# Nanobody mutations against a Clostridium tagluense replication initiation protein

The target is a replication initiation protein from Clostridium tagluense, possibly a single domain of it.

Target sequence: MDKSITFNSNYSCRIYELLKQYEGIEQITISIDALRTMFCIQPYEYSRYNDFKRKVLLQAQKEINLDKTDISLDFKEIKTGRKVTSIKFYIKL

Starting nanobody (VHH): QVQLQESGGGLVQPGGSLRLSCAASGSVRRILYIGWYRQTPGNQRELVATILVGGSTDYADSLKGRFTISRENAENTVYLQMNSLKPEDTAIYYCKYIILGPNGRDESYWGQGTQVTVSS

The predicted pose of the binder on its target:
Amino acid sequence: MDKSITFNSNYSCRIYELLKQYEGIEQITISIDALRTMFCIQPYEYSRYNDFKRKVLLQAQKEINLDKTDISLDFKEIKTGRKVTSIKFYIKL
Amino acid sequence: QVQLQESGGGLVQPGGSLRLSCAASGSVRRILYIGWYRQTPGNQRELVATILVGGSTDYADSLKGRFTISRENAENTVYLQMNSLKPEDTAIYYCKYIILGPNGRDESYWGQGTQVTVSS
């Protein structure tokens, strides 16, 4: 039967799909507001950035890297003032 | 710049169906996300349905099973099939595109909306 790679978090699946959709992309910067809207994250879910980082970003990094997918994921925070406003994803060969 | 035009709205009786279209024109490339939203007066825009370019879809929980989002790749057009319509589905429906801009950052575009009215 089909032995697909599976993720426990729906956000991990969506981040993986986002990163794989265009050949040759090694870096992509996405605003926090765009990530929330693309992944249907309600305003009351993970309202503090640290919760968003832990439950969405770090979880996805862990699952993508541990499942031995065809990519490795790192990210960096982009700040406006003291607030994180965007995430820069790095896709490693 | 990307320009979006919704169409397909109108008056329909409860239980009826409508199919909304969102046509994109202009510098449409490297699409990341397409979604349908709706808004009633005095309220925030509410997410209805999403499709990522890779094909994953998602829906607001209350609308699952009644609404279907789909995409016509060759024409940069996204559809929302709305079945079993109810008076509470009355709203202005907007499409939104998020694309990857030339600087590697996301850019968002909204259409001007199409009215859907479900009369009881």
């Amino acid at each position: 039967m089909d032995k697909s790679i599976t993720f426990n978090s729906n956000y991990s699946c969506r981040i993986y799909e986002l990163l794989k959709q265009y050949e040759g992309i090694e870096q992509i910067t996405i605003s926090i507001d765009a990530l929330r809207t693309m992944f249907c994250i309600q305003p009351y879910e993970y309202s503090r950035y640290n919760d968003f980082k832990r439950k969405v970003l770090l979880q996805a990094q862990k699952e993508i890297n541990l499942d031995k997918t065809d990519i490795s994921l790192d990210f960096k925070e982009i700040k406006t003032g003291r607030k994180v406003t965007s995430i820069k994803f790095y896709i490693k060969l | 710049q990307v320009q979006l035009q919704e169409s397909g709205g109108g008056l329909v009786q409860p239980g009826g169906s409508l199919r909304l279209s969102c046509a994109a024109s202009g510098s449409v490339r490297r699409i990341l996300y397409i979604g349908w939203y709706r808004q009633t007066p005095g309220n925030q825009r509410e997410l209805v349905a999403t499709i990522l370019v890779g094909g994953s879809t998602d829906y607001a929980d209350s609308l699952k099973g009644r609404f279907t989002i789909s995409r016509e790749n060759a024409e940069n057009t996204v559809y929302l099939q709305m079945n079993s319509l109810k008076p509470e589905d009355t709203a202005i429906y907007y499409c939104k595109y998020i694309i990857l801009g030339p600087n590697g950052r996301d850019e968002s575009y909204w259409g001007q909306g199409t009215q859907v009215t479900v009369s009881s």

The site comprises the target's helical residues R14, E17, L18, Q21, Y22, A34, T37 and M38, strand residues Q27 to S31 and I78, and loop residues I25 and C40. Numbering runs sequentially along each chain, without an antibody scheme.

All structures and binding outcomes here come from prediction, not measurement. Each variant mutates the nanobody and is compared with the parent, the best design so far, initially the starting sequence.

## Variant 1

With L32→R/I98→M, predicted affinity falls sharply. In the parent, L32 in CDR1 rests against target L18, and I98 in CDR3 against target A34. The variant has no reliable placement. A charged arginine may suit this nonpolar surface poorly, though the methionine could also contribute.

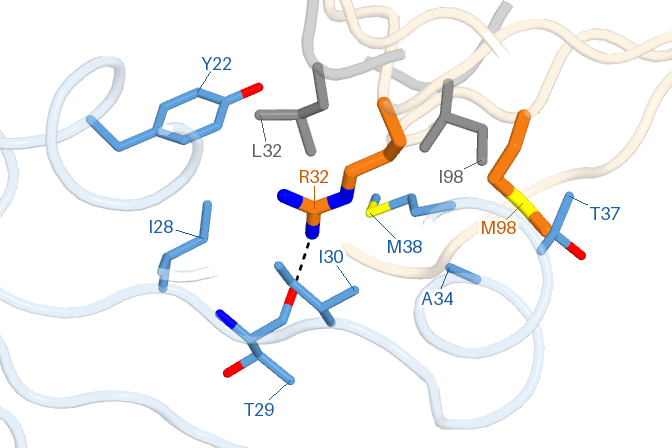
L32→R/I98→M near target Y22, I28, A34 and M38, with old side chains gray, new ones orange and target residues blue. Each close-up shows one of several predicted models, with close polar atoms joined by dashes; a bond that most other predictions lack is treated as absent in the text.

## Variant 2

L32→N/T50→L sends computed binding far down. The parent's L32 meets target L18, and T50 in CDR2 meets target C40. One position becomes polar and the other bulkier, and the model cannot settle on a complex that would show which matters.

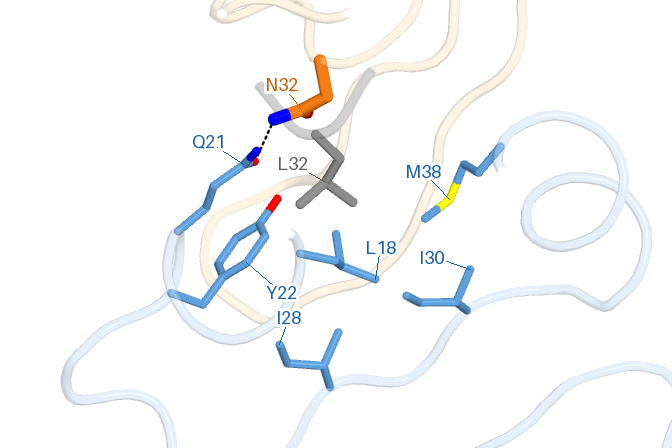
L32→N with target L18, Q21, Y22 and M38.

## Variant 3

The L32→N/L52→I variant is much less likely to bind, by the model. L52 in CDR2 normally lies along target R14 and E17, and isoleucine moves its branch closer to the backbone. The binding geometry is again unresolved, and the recurrence of N32 suggests that polarity there is costly.

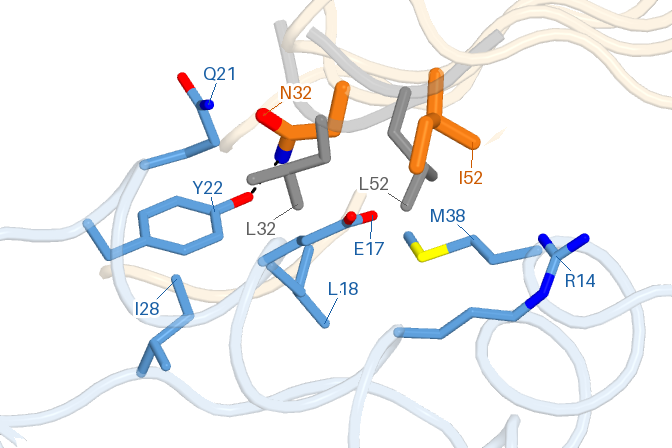
L32→N/L52→I with target R14, E17, L18 and Y22.

## Variant 4

For L32→V/L52→Y, predicted affinity probably falls. Y52 gains hydrogen bonds to target Q21 and the backbone of target E17, but the shorter V32 only grazes target L18 and Y22. Binder Y33 also loses target T37. The new polar contacts may not repay the looser packing.

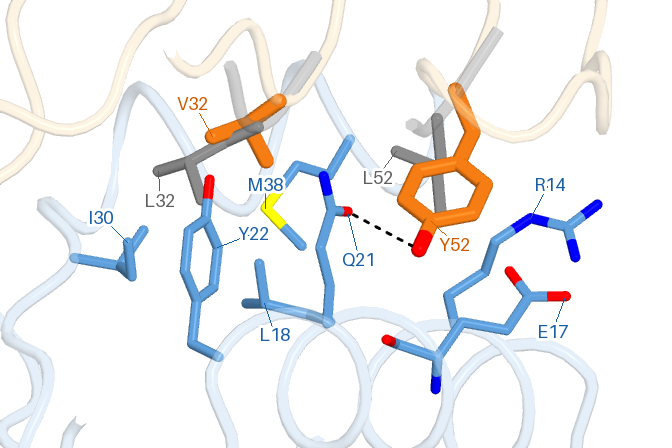
L32→V/L52→Y with target E17, L18, Q21 and Y22.

## Variant 5

Y33→D/S56→D is strongly disfavored by the calculation. In the parent, Y33 in CDR1 covers target T37 and M38, while S56 in CDR2 hydrogen-bonds to target E17. No dependable structure emerges. Loss of the ring and repulsion between D56 and target E17 are both plausible causes.

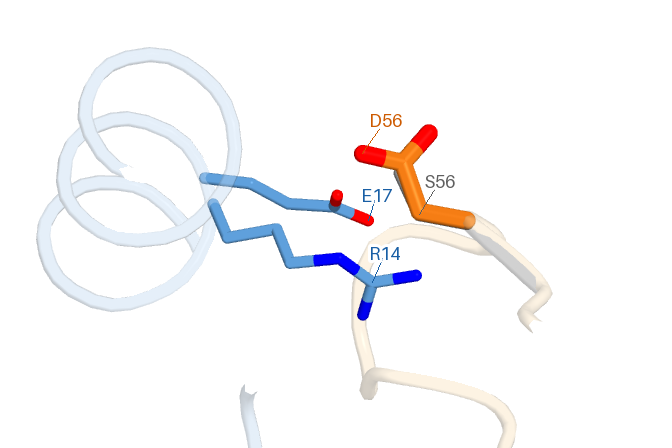
S56→D, laid onto the parent's pose, with target R14 and E17.

## Variant 6

Computed binding drops steeply with I31→T/Y33→K. I31 in CDR1 hydrogen-bonds to target Y22 through its backbone, which threonine could in principle also do. Lysine replaces the ring over target T37 and M38 with a flexible, charged chain, perhaps the greater disruption. The variant's placement is too uncertain to confirm this.

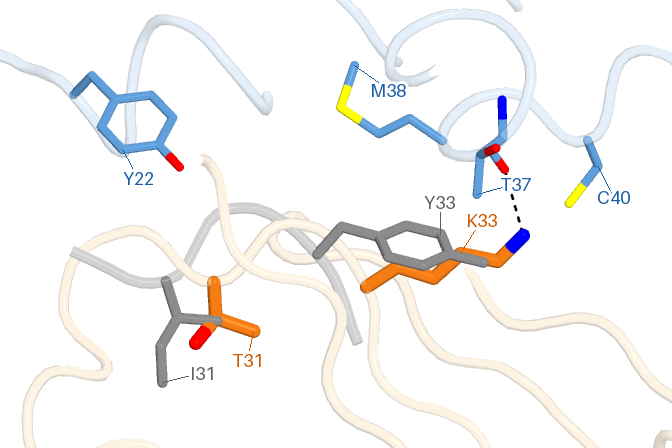
I31→T/Y33→K with target Y22, T37 and M38.

## Variant 7

Y33→E/L52→N causes a large fall in predicted affinity. It removes the ring from target T37 and M38 and the leucine from target R14 and E17, leaving no credible complex. Charge of either sign at binder position 33 has now accompanied a large loss.

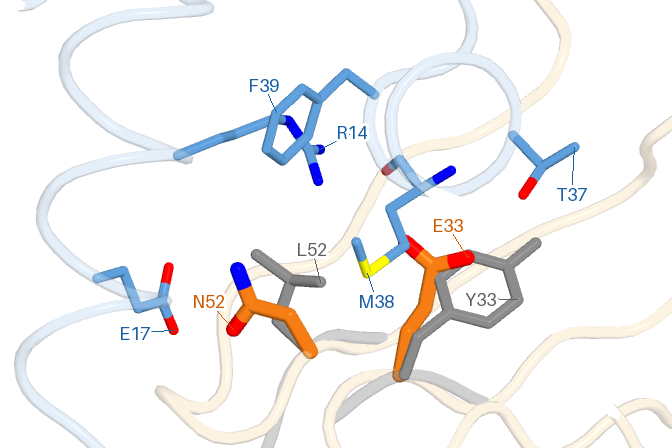
Y33→E/L52→N, laid onto the parent's pose, with target R14, E17, T37 and M38.

## Variant 8

By the model, L32→T/L52→N is less likely to bind. T32 contacts target Y22 instead of L18, while N52 leaves target R14 and E17 and only brushes Q21. A salt bridge appears between binder K96 and target D33, but binder L100 loses target I28. Smaller polar residues seem to replace the two leucines poorly.

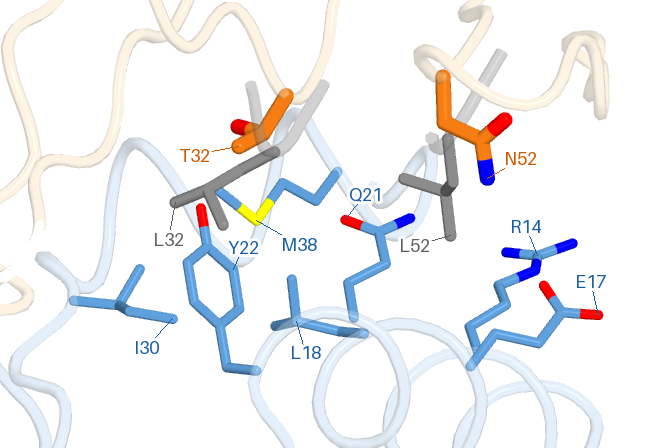
L32→T/L52→N with target R14, E17, L18, Q21 and Y22.

## Variant 9

The calculation heavily disfavors Y33→L/G54→D. Leucine keeps position 33 nonpolar but lacks the broad ring that covers target T37 and M38. G54 in CDR2 lies at the edge of target Q21, where aspartate adds charge and restricts the backbone. Without a trustworthy structure, neither effect can be singled out.

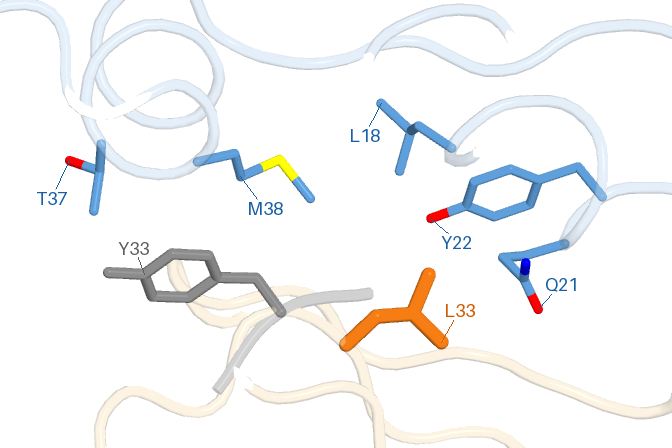
Y33→L with target Y22, T37 and M38.

## Variant 10

With S56→T/I98→V, predicted affinity rises. T56 gives up the hydrogen bond to target E17 and only skims target R14, and V98 loses target A34. Elsewhere, binder Y33 gains target A34 and binder L52 gains target M38, while binder L32 loosens from target L18. These mixed changes do not clearly explain the gain. This variant becomes the parent.

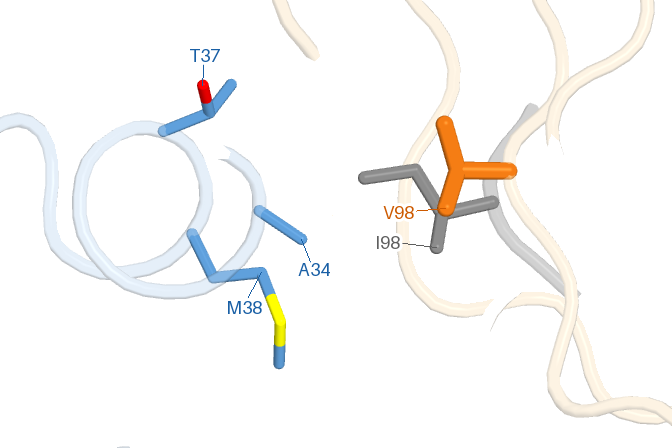
I98→V with target A34, T37 and M38.

## Variant 11

D58→N/G104→N raises computed binding. In CDR2, N58 stays against target C40 but lacks the hydrogen bond that D58 makes to target Q42 in this parent. In CDR3, N104 preserves the glycine's backbone pairing with target T29. The contacts offer no clear reason for the improvement, and both mutations are carried forward.

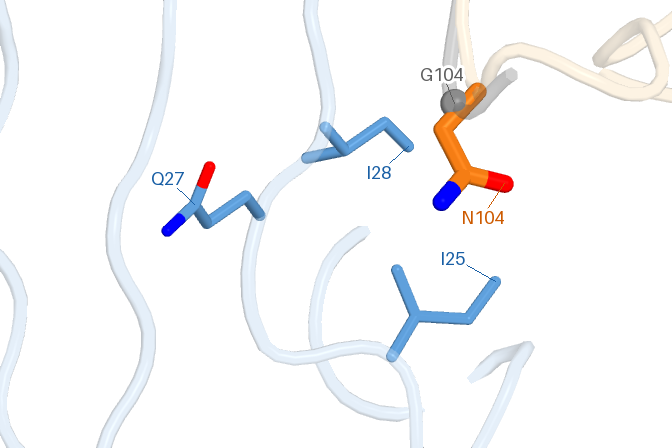
G104→N with target I25, Q27 and I28.

## Variant 12

Predicted affinity falls with V53→R/D106→A. Where V53 in CDR2 touches target Q21, R53 lies against target Y22 and hydrogen-bonds to it. A106 in CDR3 keeps the backbone pairing with target T29 but loses the aspartate's hydrogen bonds to target S31. That loss may outweigh what the arginine adds.

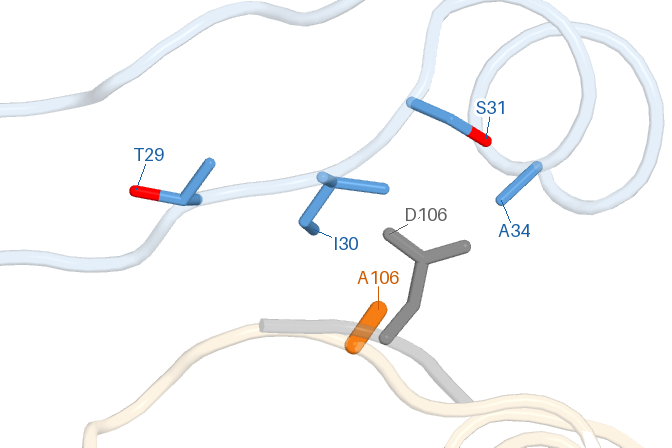
D106→A with target T29, I30, S31 and A34.

## Variant 13

L32→M/L100→G makes binding far less likely, by the model. M32 settles on target I30, one of several residues L32 touches lightly. G100 in CDR3 trades the leucine's contact with target I28 for a backbone hydrogen bond to target Y22. The nanobody shifts, breaking the bonds from binder I31 to target Y22 and binder N104 to target T29. L100 may help hold the loop in register.

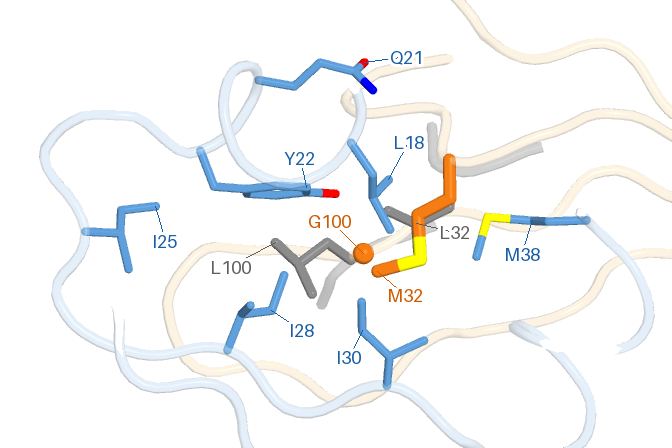
L32→M/L100→G with target L18, Y22, I28 and I30.

## Variant 14

Computed binding goes far down for Y33→H/R105→Q. The nanobody docks differently, with H33 hydrogen-bonding to target Y22 instead of covering target A34, T37 and M38. Q105 in CDR3 loses the arginine's contact with target T29. A smaller, more polar ring may be unable to stand in for tyrosine.

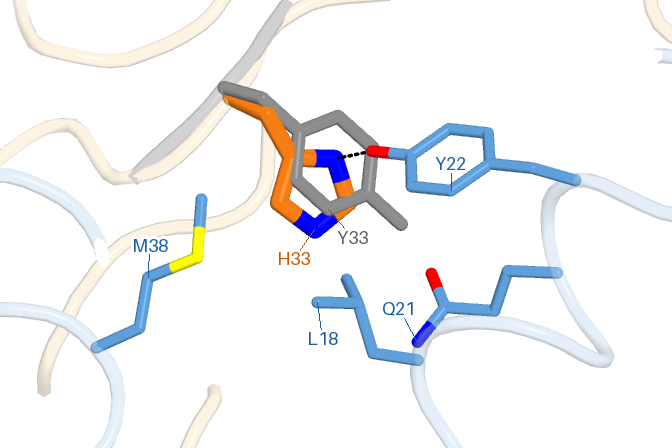
Y33→H, with the parent laid onto the new pose, near target L18, Q21, Y22 and M38.

## Variant 15

L32→I/R105→M leaves predicted affinity about level. I32 sits more firmly against target L18 and M38, and M105 retains target T29. Binder residues 54 to 56 gain hydrogen bonds to target E17, while binder D61 loses one to target Y44. Position 32 evidently tolerates a leucine-sized hydrocarbon, and position 105 seems not to need a charge. The parent is retained.

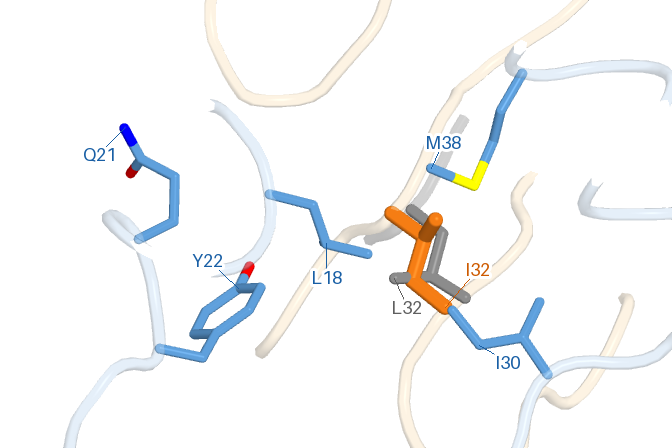
L32→I with target L18, Y22, I30 and M38.

## Variant 16

The calculation disfavors R30→Y/D106→T. Y30 in CDR1 keeps the arginine's contact with target Y22 and adds target I25. T106 still bonds to the backbone of target T29 and S31, but loses the S31 side chain and contact with target I30. As with alanine, the aspartate's full hold on target S31 is missing, which may explain the decline.

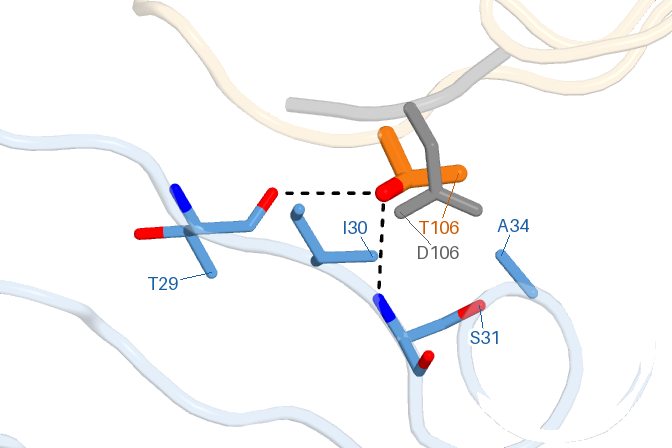
D106→T with target T29, I30, S31 and A34.

## Variant 17

With L52→G/T56→N, computed binding falls a long way. The parent's L52 contacts target M38, and its T56 contacts target R14. The variant cannot be placed with confidence. Glycine plausibly leaves a gap and loosens CDR2, although the asparagine may share responsibility.

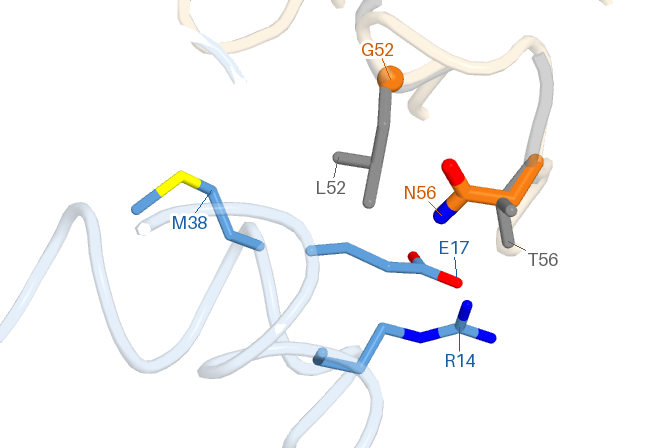
L52→G/T56→N, laid onto the parent's pose, with target R14, E17 and M38.

## Variant 18

I31→L/V98→I is favored by the calculation. L31 keeps the backbone hydrogen bond to target Y22, and the restored I98 reaches target A34 and T37, where valine has no steady contact. Binder L32 and V53 close on target Y22 and binder R30 on target I25, though binder Y33 loses target A34. Fuller packing may account for the gain. This variant becomes the parent.

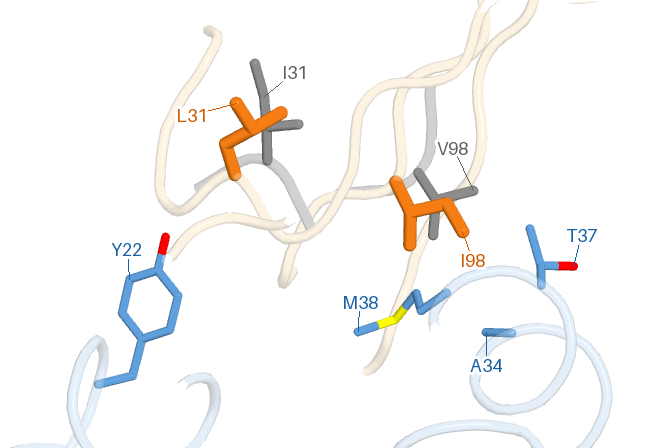
I31→L/V98→I with target Y22, A34, T37 and M38.

## Variant 19

Predicted affinity falls markedly with N104→Y/R105→Y. Like N104 in this parent, Y104 contacts target I25 and I28 and pairs with the target T29 backbone. Y105 also keeps target T29. These local contacts do not explain the loss, but binder R30, L32 and V53 lose target I25, M38 and Y22, respectively. Two adjacent rings may disturb the wider fit.

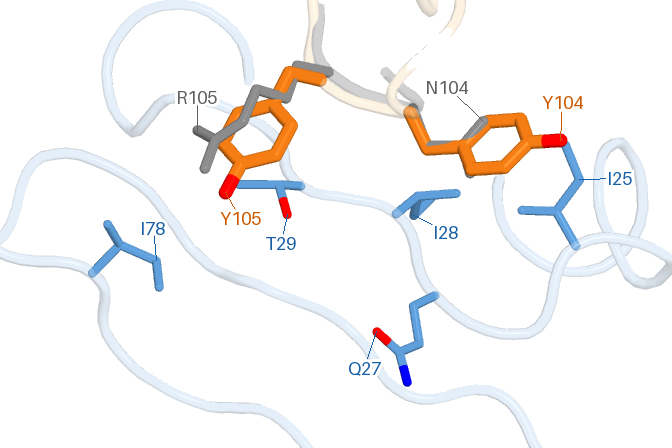
N104→Y/R105→Y with target I25, Q27, I28 and T29.

## Final design and target preferences

Variant 18 is the best design, carrying I31→L/S56→T/D58→N/G104→N relative to the start. Its predicted binding is far better, and its interface is modelled with confidence.

Final sequence: QVQLQESGGGLVQPGGSLRLSCAASGSVRRLLYIGWYRQTPGNQRELVATILVGGTTNYADSLKGRFTISRENAENTVYLQMNSLKPEDTAIYYCKYIILGPNNRDESYWGQGTQVTVSS

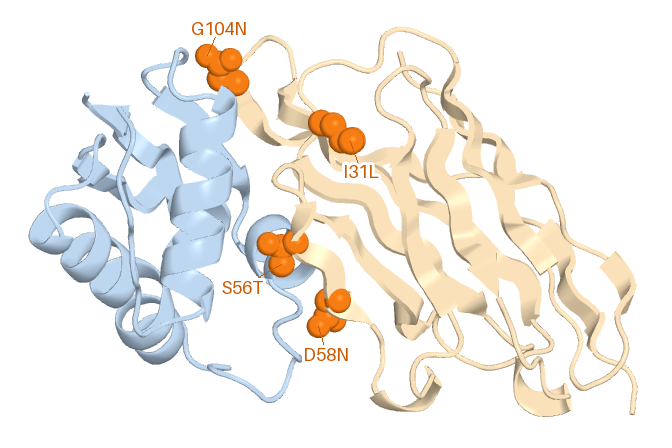
The final complex, with the target pale blue, the nanobody pale orange and side chains that differ from the start as orange spheres.

Because mutations come in pairs, individual preferences are inferred. The predictions favor nonpolar coverage of the target's helices: leucine or isoleucine at binder position 32 against target L18 and M38, tyrosine at 33 over target T37 and M38, and leucine at 52 along target R14, E17 and M38. Binder I98 adds contact with target A34 and T37, while the backbone of binder R30 and L31 bonds to target Y22. At the margin, the favored design has T56 bonding to target E17 and N58 against target C40.

Along the target's strand, the predictions favor backbone pairing of binder residues 104 and 106 with target T29, leucine at 100 against target I28, and aspartate at 106 for target S31. They disfavor polar or smaller residues at binder position 32, every tested replacement of Y33 or L52, loss of the L100 or D106 side chain, and paired tyrosines at 104 and 105. New hydrogen bonds that come at the expense of this packing bring no predicted benefit.